# Nanobody mutations against ribosomal protein L7AE

The target is the large-subunit ribosomal protein L7AE from Eubacteriales. The nanobody binds in the model across a helix, the neighboring strand and the C-terminal region, a site that mixes exposed hydrophobic surface with charged side chains.

Target sequence: MSENRIYSFIGLARKAGKVAAGDCAVESAIKRGKAACVILSEDASPNTEKKYLGICGAKGIPIIRFGARQRLGEILGKEMYSVIAVTDMGFASRIEEMIQDESNHDKLR

Starting nanobody: QVQLVESGGGLVQAGGSLRLSCAASGFTRIVDVMYWYRQAPGKEREWVAAIGSSGDTTEYADSVKGRFTISRDNAKNTVYLQMNSLKPEDTAVYYCYVYYGKRYWGQGTQVTVSA

This is the structural model for those sequences.
């Protein structure tokens, strides 16, 4: 259930117009200097992972591994998404905090 | 506390090889993507290579493809950079980098390639 909170917040970022979803939109956001971070789903294909390792490495853009393609698609209005960009620093920072908090709580259990 | 510690730098002749290591400690879980960057004197820091959490997915800057190999040992939480066919242009301080809620950099290790 803790992951649902993170998915819901990503949905909020989308409603605020701060998400670019899918390969073409994310690549465009990166090239335009609009991407604060890239969320790459944990089940993204090796080819997709390889592509964004390079693009994000070259541009110094953080990659966050989070979520499943199907769940990201559901909250963002399509069947599935392997990759999204968060285009606002505030939303990106909050998502990072939420993911970090979940990792710490799980370790303590 | 989070730490990244690079090692393995040194002086080597052109055409030679070096193997860099970066030991990661203080992370609460295995980090997903680990990177090598480098910075030559008077130049901007540049990306060299990246590796995903499984160790199977890698990518390289064009200037090092075919000569450098990134790998990782998740049991030791360590990333490696095997550098072969070194050129004077590879002379730089090499940095290990991870993003895990925020940006973490190692202290760097100097690589010097003489003609």
């Amino acid at each position: 259930m803790s992951e649902n909170r993170i998915y819901s917040f990503i949905g909020l970022a989308r409603k605020a117009g701060k998400v670019a979803a899918g390969d073409c939109a994310v690549e465009s956001a990166i090239k335009r200097g609009k991407a604060a971070c890239v969320i790459l789903s944990e089940d993204a294909s090796p080819n997709t992972e390889k592509k964004y390792l390079g693009i994000c490495g070259a541009k110094g853009i953080p990659i966050i591994r989070f979520g499943a393609r199907q769940r990201l698609g559901e909250i963002l209005g399509k069947e599935m998404y392997s990759v999204i960009a968060v285009t606002d620093m505030g939303f990106a920072s909050r998502i990072e905090e939420m993911i970090q908090d979940e990792s710490n709580h799980d370790k303590l259990r | 506390q989070v730490q990244l510690v690079e090692s393995g730098g040194g002086l080597v002749q052109a055409g030679g090889s070096l193997r860099l290591s970066c030991a990661a400690s203080g992370f609460t879980r295995i980090v997903d993507v680990m990177y090598w960057y480098r910075q030559a004197p008077g130049k901007e820091r540049e990306w060299v290579a990246a590796i995903g959490s499984s160790g199977d997915t890698t990518e390289y800057a064009d200037s090092v493809k075919g000569r450098f190999t990134i790998s990782r040992d998740n049991a030791k939480n360590t990333v490696y950079l095997q550098m072969n066919s070194l050129k004077p242009e590879d002379t730089a301080v090499y940095y290990c980098y991870v993003y895990y809620g925020k940006r973490y950099w190692g202290q760097g290790t100097q690589v010097t390639v003489s003609a």

Every structure and binding effect here, however plausible, is computed rather than measured. Numbering is sequential along each chain and follows no antibody scheme. All mutations are in the binder.

At the start, binder V33, A50 and T57 gather around target L53. Binder W47 lies over target G54, G57 and A58, while binder Y35 touches target G57 and binder Y37 hydrogen-bonds to its backbone. Binder E59 forms a salt bridge with target K50, binder D32 rests against target R65, and binder Y99 reaches target P62, I64 and E96. This design is the first running best.

## Trial 1

With G55->R + T58->A + Y100->D, predicted binding is essentially unchanged. In CDR2, the new R55 finds no lasting partner, and A58 keeps the hydrogen bond to target K50, which uses the binder's backbone and needs no threonine. In CDR3, D100 hydrogen-bonds to target Q100 where tyrosine had packed. None of the mutations is kept.

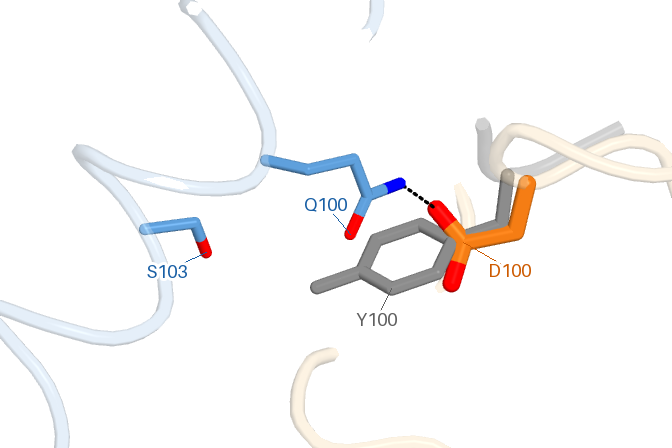
Y100->D beside target Q100 and S103, with the old side chain in gray, the new one in orange and target residues in blue. The close-ups each come from a single predicted structure, whose polar contacts are dashed; the text goes by what most predictions agree on, which may be fewer bonds.

## Trial 2

S54->K + G55->R + Y99->H is computed to be favorable. Two previously idle CDR2 positions now engage: K54 forms a salt bridge with target E42, and R55 leans on target P46. In CDR3, the smaller H99 gives up target I64 but retains target P62 and the hydrogen bond to target E96, which also gains a bond from the backbone of binder G101.

The new charge pair is a plausible contributor, though it is not isolated. All three mutations enter the running best.

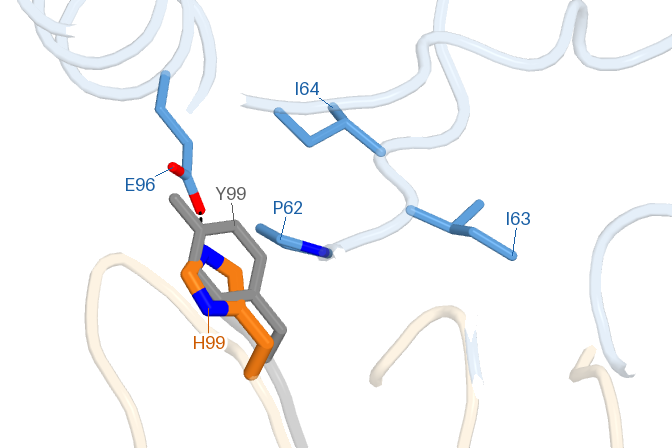
Y99->H with target P62, I63, I64 and E96.

## Trial 3

R55->G + T58->A + Y100->P is predicted to be very harmful. Glycine loses the contact with target P46, binder A58 only grazes the helix, and P100 hardly reaches target Q100. The salt bridge to target E42 and the bond from binder G101 to target E96 also disappear. Glycine may loosen CDR2 while proline distorts the CDR3 backbone. The running best stands.

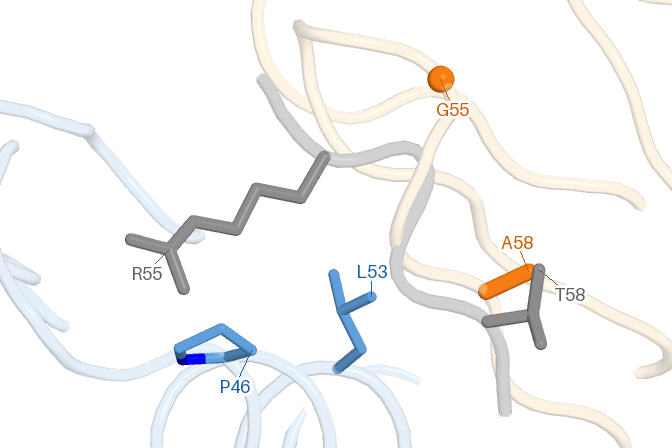
T58->A and R55->G near target P46 and L53.

## Trial 4

Predicted binding is sharply reduced by Y35->R + T58->V + G101->A. The variant cannot be placed reliably on the target, so its contacts are unknown. Previously, binder Y35 lay against target G57, and the backbones of binder T58 and G101 bonded to target K50 and E96. A charge in place of the ring, or a methyl group on the glycine, could disturb that fit. The set is dropped.

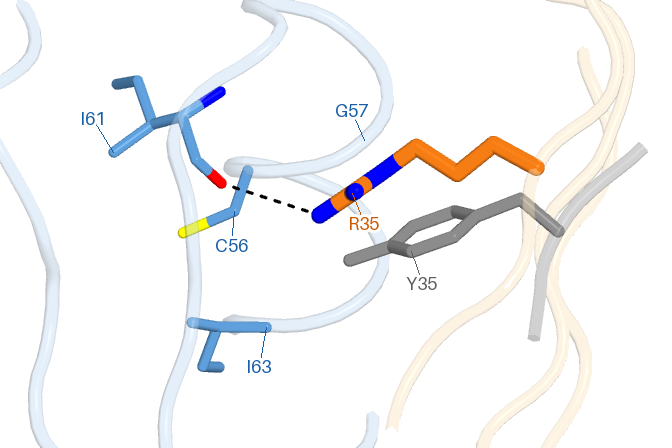
Y35->R with target C56, G57, I61 and I63.

## Trial 5

D32->N + R55->Y + E59->P is computed to be strongly unfavorable. Binder Y55 spreads over target S45, P46 and E49 and bonds to the backbone of target A44. However, P59 cannot form the salt bridge to target K50, N32 loses the bond to the backbone of target R65, and binder K54 exchanges its salt bridge with target E42 for a backbone bond. The added packing apparently fails to offset lost charge pairing or strain from proline, and nothing is kept.

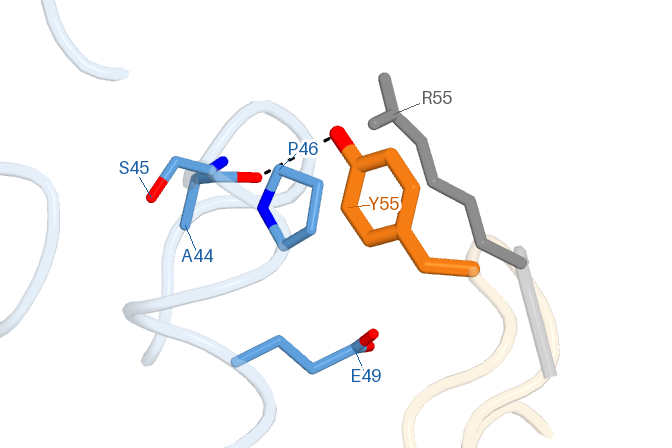
R55->Y alongside target A44, S45, P46 and E49.

## Trial 6

R29->K + G52->S + S53->A is predicted to be harmless but brings no clear gain. In CDR1, K29 bonds to the backbone of target S103. In CDR2, S52 bonds to target E49, while A53 stays out of contact. Meanwhile, binder V33 loses target I63, and binder D32 trades its packing and backbone bond at target R65 for a salt bridge. Gains and losses may cancel, and the running best stays.

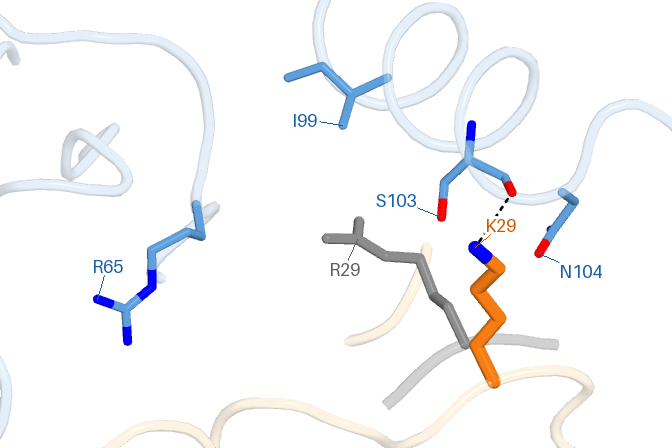
R29->K with target R65, I99, S103 and N104.

## Trial 7

After V33->I + H99->N + R103->N, predicted binding is reduced. Binder I33 adds target R65 to its contacts, and N103 stays peripheral. N99 still touches target P62 but no longer holds target E96, and binder G101 loses its bond to that glutamate too. Asparagine may be too short to span a gap that both tyrosine and histidine bridge. These mutations are discarded.

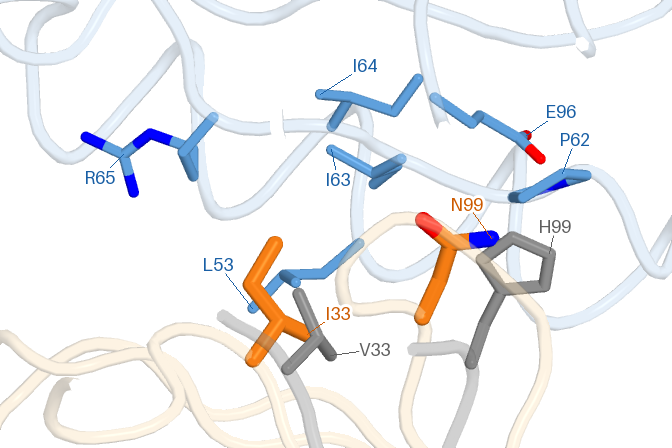
V33->I and H99->N among target L53, P62, I63, R65 and E96.

## Trial 8

A50->Y + R55->V + E59->Y is computed to be highly unfavorable. No trustworthy complex emerges. In the running best, which is retained, binder A50 sits against target L53, binder R55 against target P46, and binder E59 pairs with target K50. Two large rings may crowd this helix, and both the arginine's reach and the glutamate's charge are removed.

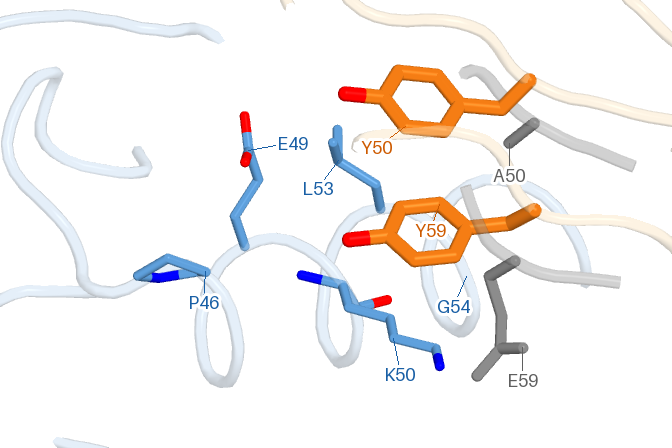
E59->Y and A50->Y with target P46, E49, K50, L53 and G54.

## Trial 9

With D32->S + A50->F + G101->H, predicted binding is greatly reduced. The binding geometry is again too uncertain to read. The replaced residues had contacted target R65, L53 and E96, respectively. As in trials 4 and 8, a small residue at binder position 50 or 101 grows, which suggests limited room without showing which site is responsible. None is carried forward.

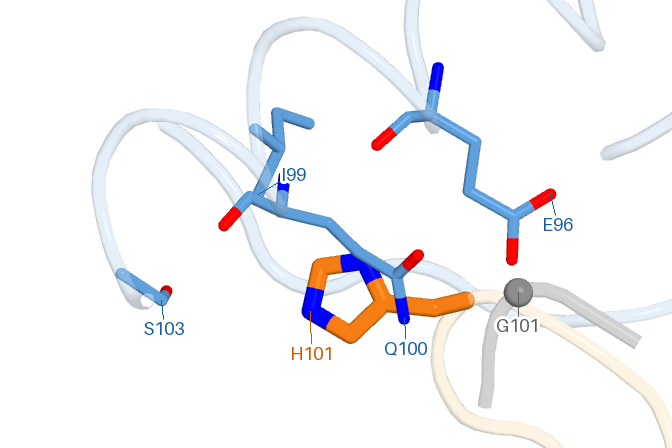
G101->H, with the variant laid onto the earlier design's pose, near target E96, I99, Q100 and S103.

## Trial 10

D32->E + G52->S + R55->H is computed to be about neutral. Binder E32 forms a salt bridge with target R65 but also brings its negative charge near target E49. Binder S52 and H55 both hydrogen-bond to that glutamate, while the arginine's packing against target P46 is lost. Repulsion and lost packing may offset the new bonds. The running best is unchanged.

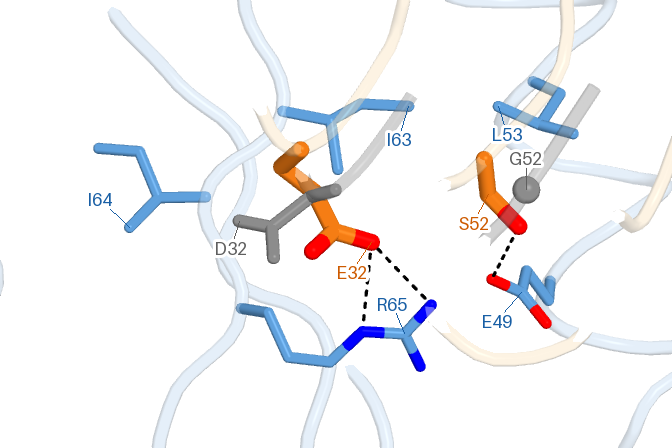
D32->E and G52->S with target E49, L53, I63, I64 and R65.

## Trial 11

Predicted binding is improved by V33->I + G52->S + T58->A. Binder I33 offers a larger hydrophobic side chain to target L53 and I63, the S52 hydroxyl bonds to target E49, and binder A58 preserves the backbone bond to target K50. Binder D32 shifts to a salt bridge with target R65.

Each mutation has already appeared in a set that brought no gain, so its companions seem to matter. Here, fuller packing and a new polar bond arrive with binder H99 and R55 intact. This variant becomes the running best.

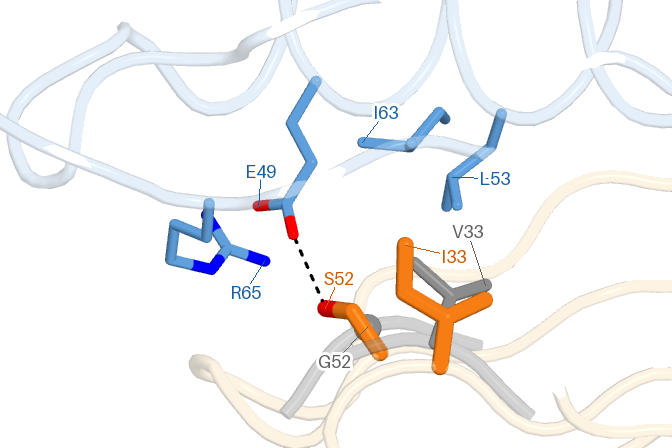
V33->I and G52->S beside target E49, L53, I63 and R65.

## Trial 12

S52->G + R55->L + Y100->L is predicted to be severely harmful. Returning to glycine removes the hydrogen bond to target E49. Neither arginine nor leucine at binder position 55 has a stable contact in this comparison, and L100 only brushes target Q100. The lost bond may contribute, but the contacts do not fully explain so large a drop. The set is rejected.

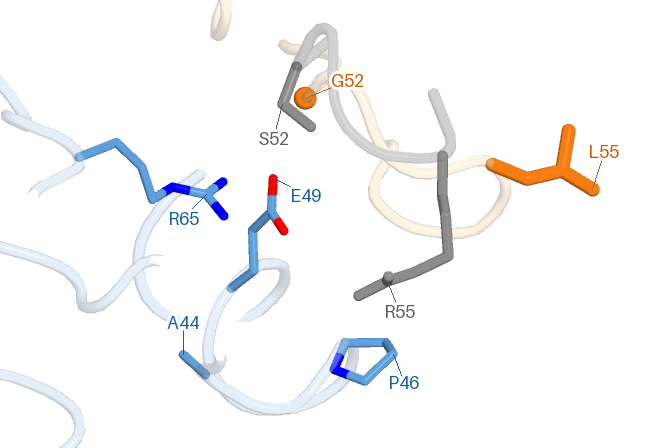
S52->G and R55->L near target A44, P46, E49 and R65.

## Trial 13

R29->F + E59->L + Y100->R leaves predicted binding much reduced. Binder R29 had engaged target S103 and K107, whereas F29 finds no steady partner. L59 touches target K50 and L53 but cannot pair with the lysine's charge, and R100 makes only glancing contact. Binder I33 also loses target I63, and binder T57 loses target L53, suggesting a loosened hydrophobic center. The running best holds.

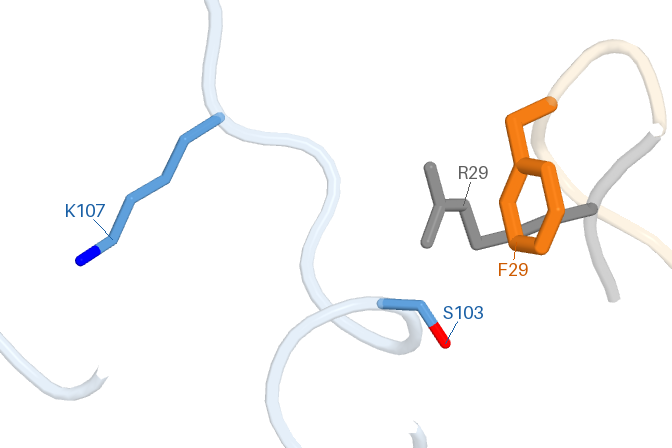
R29->F with target S103 and K107.

## Trial 14

D32->Q + Y35->L + Y100->A is computed to be very unfavorable. Neutral Q32 forfeits the salt bridge to target R65, while L35 and A100, like the tyrosines they replace, barely meet the target. Binder R55 gains a salt bridge with target E49 but nears the positive target R65, and binder G101 loses its bond to target E96. The missing acid is a likely cost, and the rings may also help shape the loops. Nothing is retained.

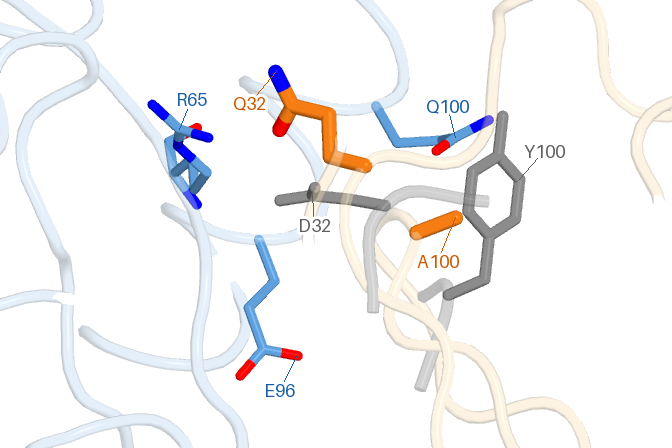
Y100->A and D32->Q with target R65, E96 and Q100.

## Trial 15

R29->F + V31->I + R103->Q is predicted to be helpful. This time binder F29 packs against target H105, a reasonable partner for an aromatic ring. I31 makes no steady contact, and Q103 gives up the arginine's bond to the backbone of target G60.

Binder A50 regains target L53, but binder T57 loses its hydrogen bond to target E49 and binder E59 its salt bridge to target K50. The contacts explain the gain only in part, and suggest that this salt bridge is dispensable. All three mutations join the running best.

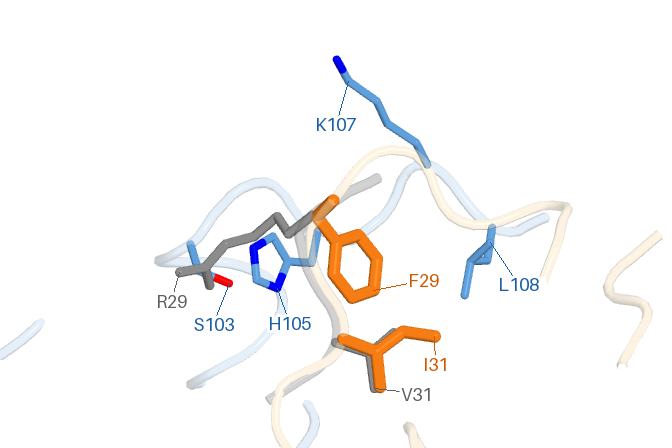
R29->F and V31->I near target S103, H105, K107 and L108.

## Trial 16

T28->S + T57->V + Y100->H is computed to be unfavorable. Binder S28, like threonine, only skims target K107. V57 touches target P46 in place of L53, H100 loses the tyrosine's packing against target Q100 and L108, and the salt bridge from binder D32 to target R65 disappears. Any of these losses could matter, and the mutations are not kept.

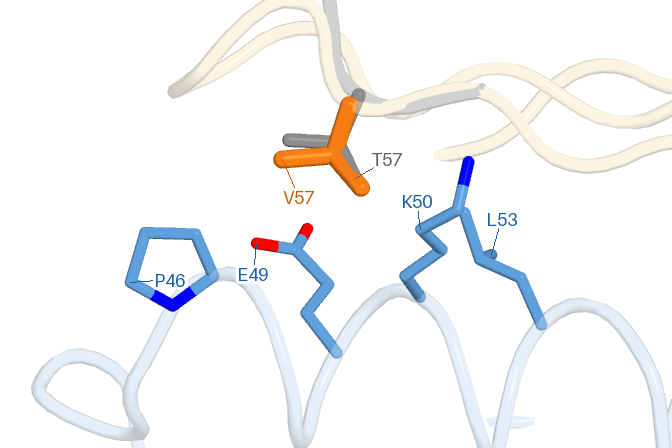
T57->V beside target P46, E49, K50 and L53.

## What this target wants from a binder

The overall best comes from trial 15, with predicted binding far better than at the start. It carries R29->F + V31->I + V33->I + G52->S + S54->K + G55->R + T58->A + Y99->H + R103->Q, and its interface is modelled with confidence.

Final nanobody: QVQLVESGGGLVQAGGSLRLSCAASGFTFIIDIMYWYRQAPGKEREWVAAISSKRDTAEYADSVKGRFTISRDNAKNTVYLQMNSLKPEDTAVYYCYVHYGKQYWGQGTQVTVSA

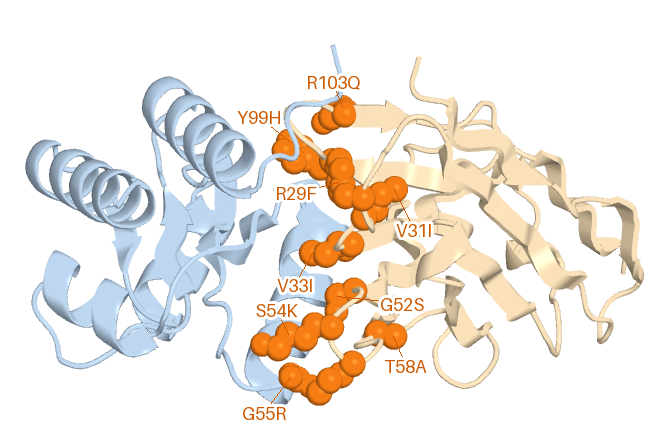
The final complex, with the target in pale blue, the binder in pale orange and side chains that differ from the start as orange spheres.

The predictions favor a compact center around target L53: an aliphatic I33, a small A50 and T57 on the binder. Beside it, framework W47 covers the helix at its two glycines, and framework Y37 bonds to the backbone of target G57.

Around this center, they favor complementary polar groups. An acid at binder position 32 meets target R65, binder S52 and R55 engage target E49, and binder K54 reaches target E42. Binder H99 and the G101 backbone hold target E96. Toward the target's C-terminus, aromatic side chains fit, with binder F29 on target H105 and binder F27 and Y100 on target L108.

The predictions disfavor sets that enlarge binder A50 or G101, neutralize D32, shorten H99 to asparagine, replace Y35 or E59, or put glycine or a hydrophobic residue at position 55. Most sets replacing binder Y100 also fare poorly. Because the mutations come in groups, these preferences for individual positions remain inferences.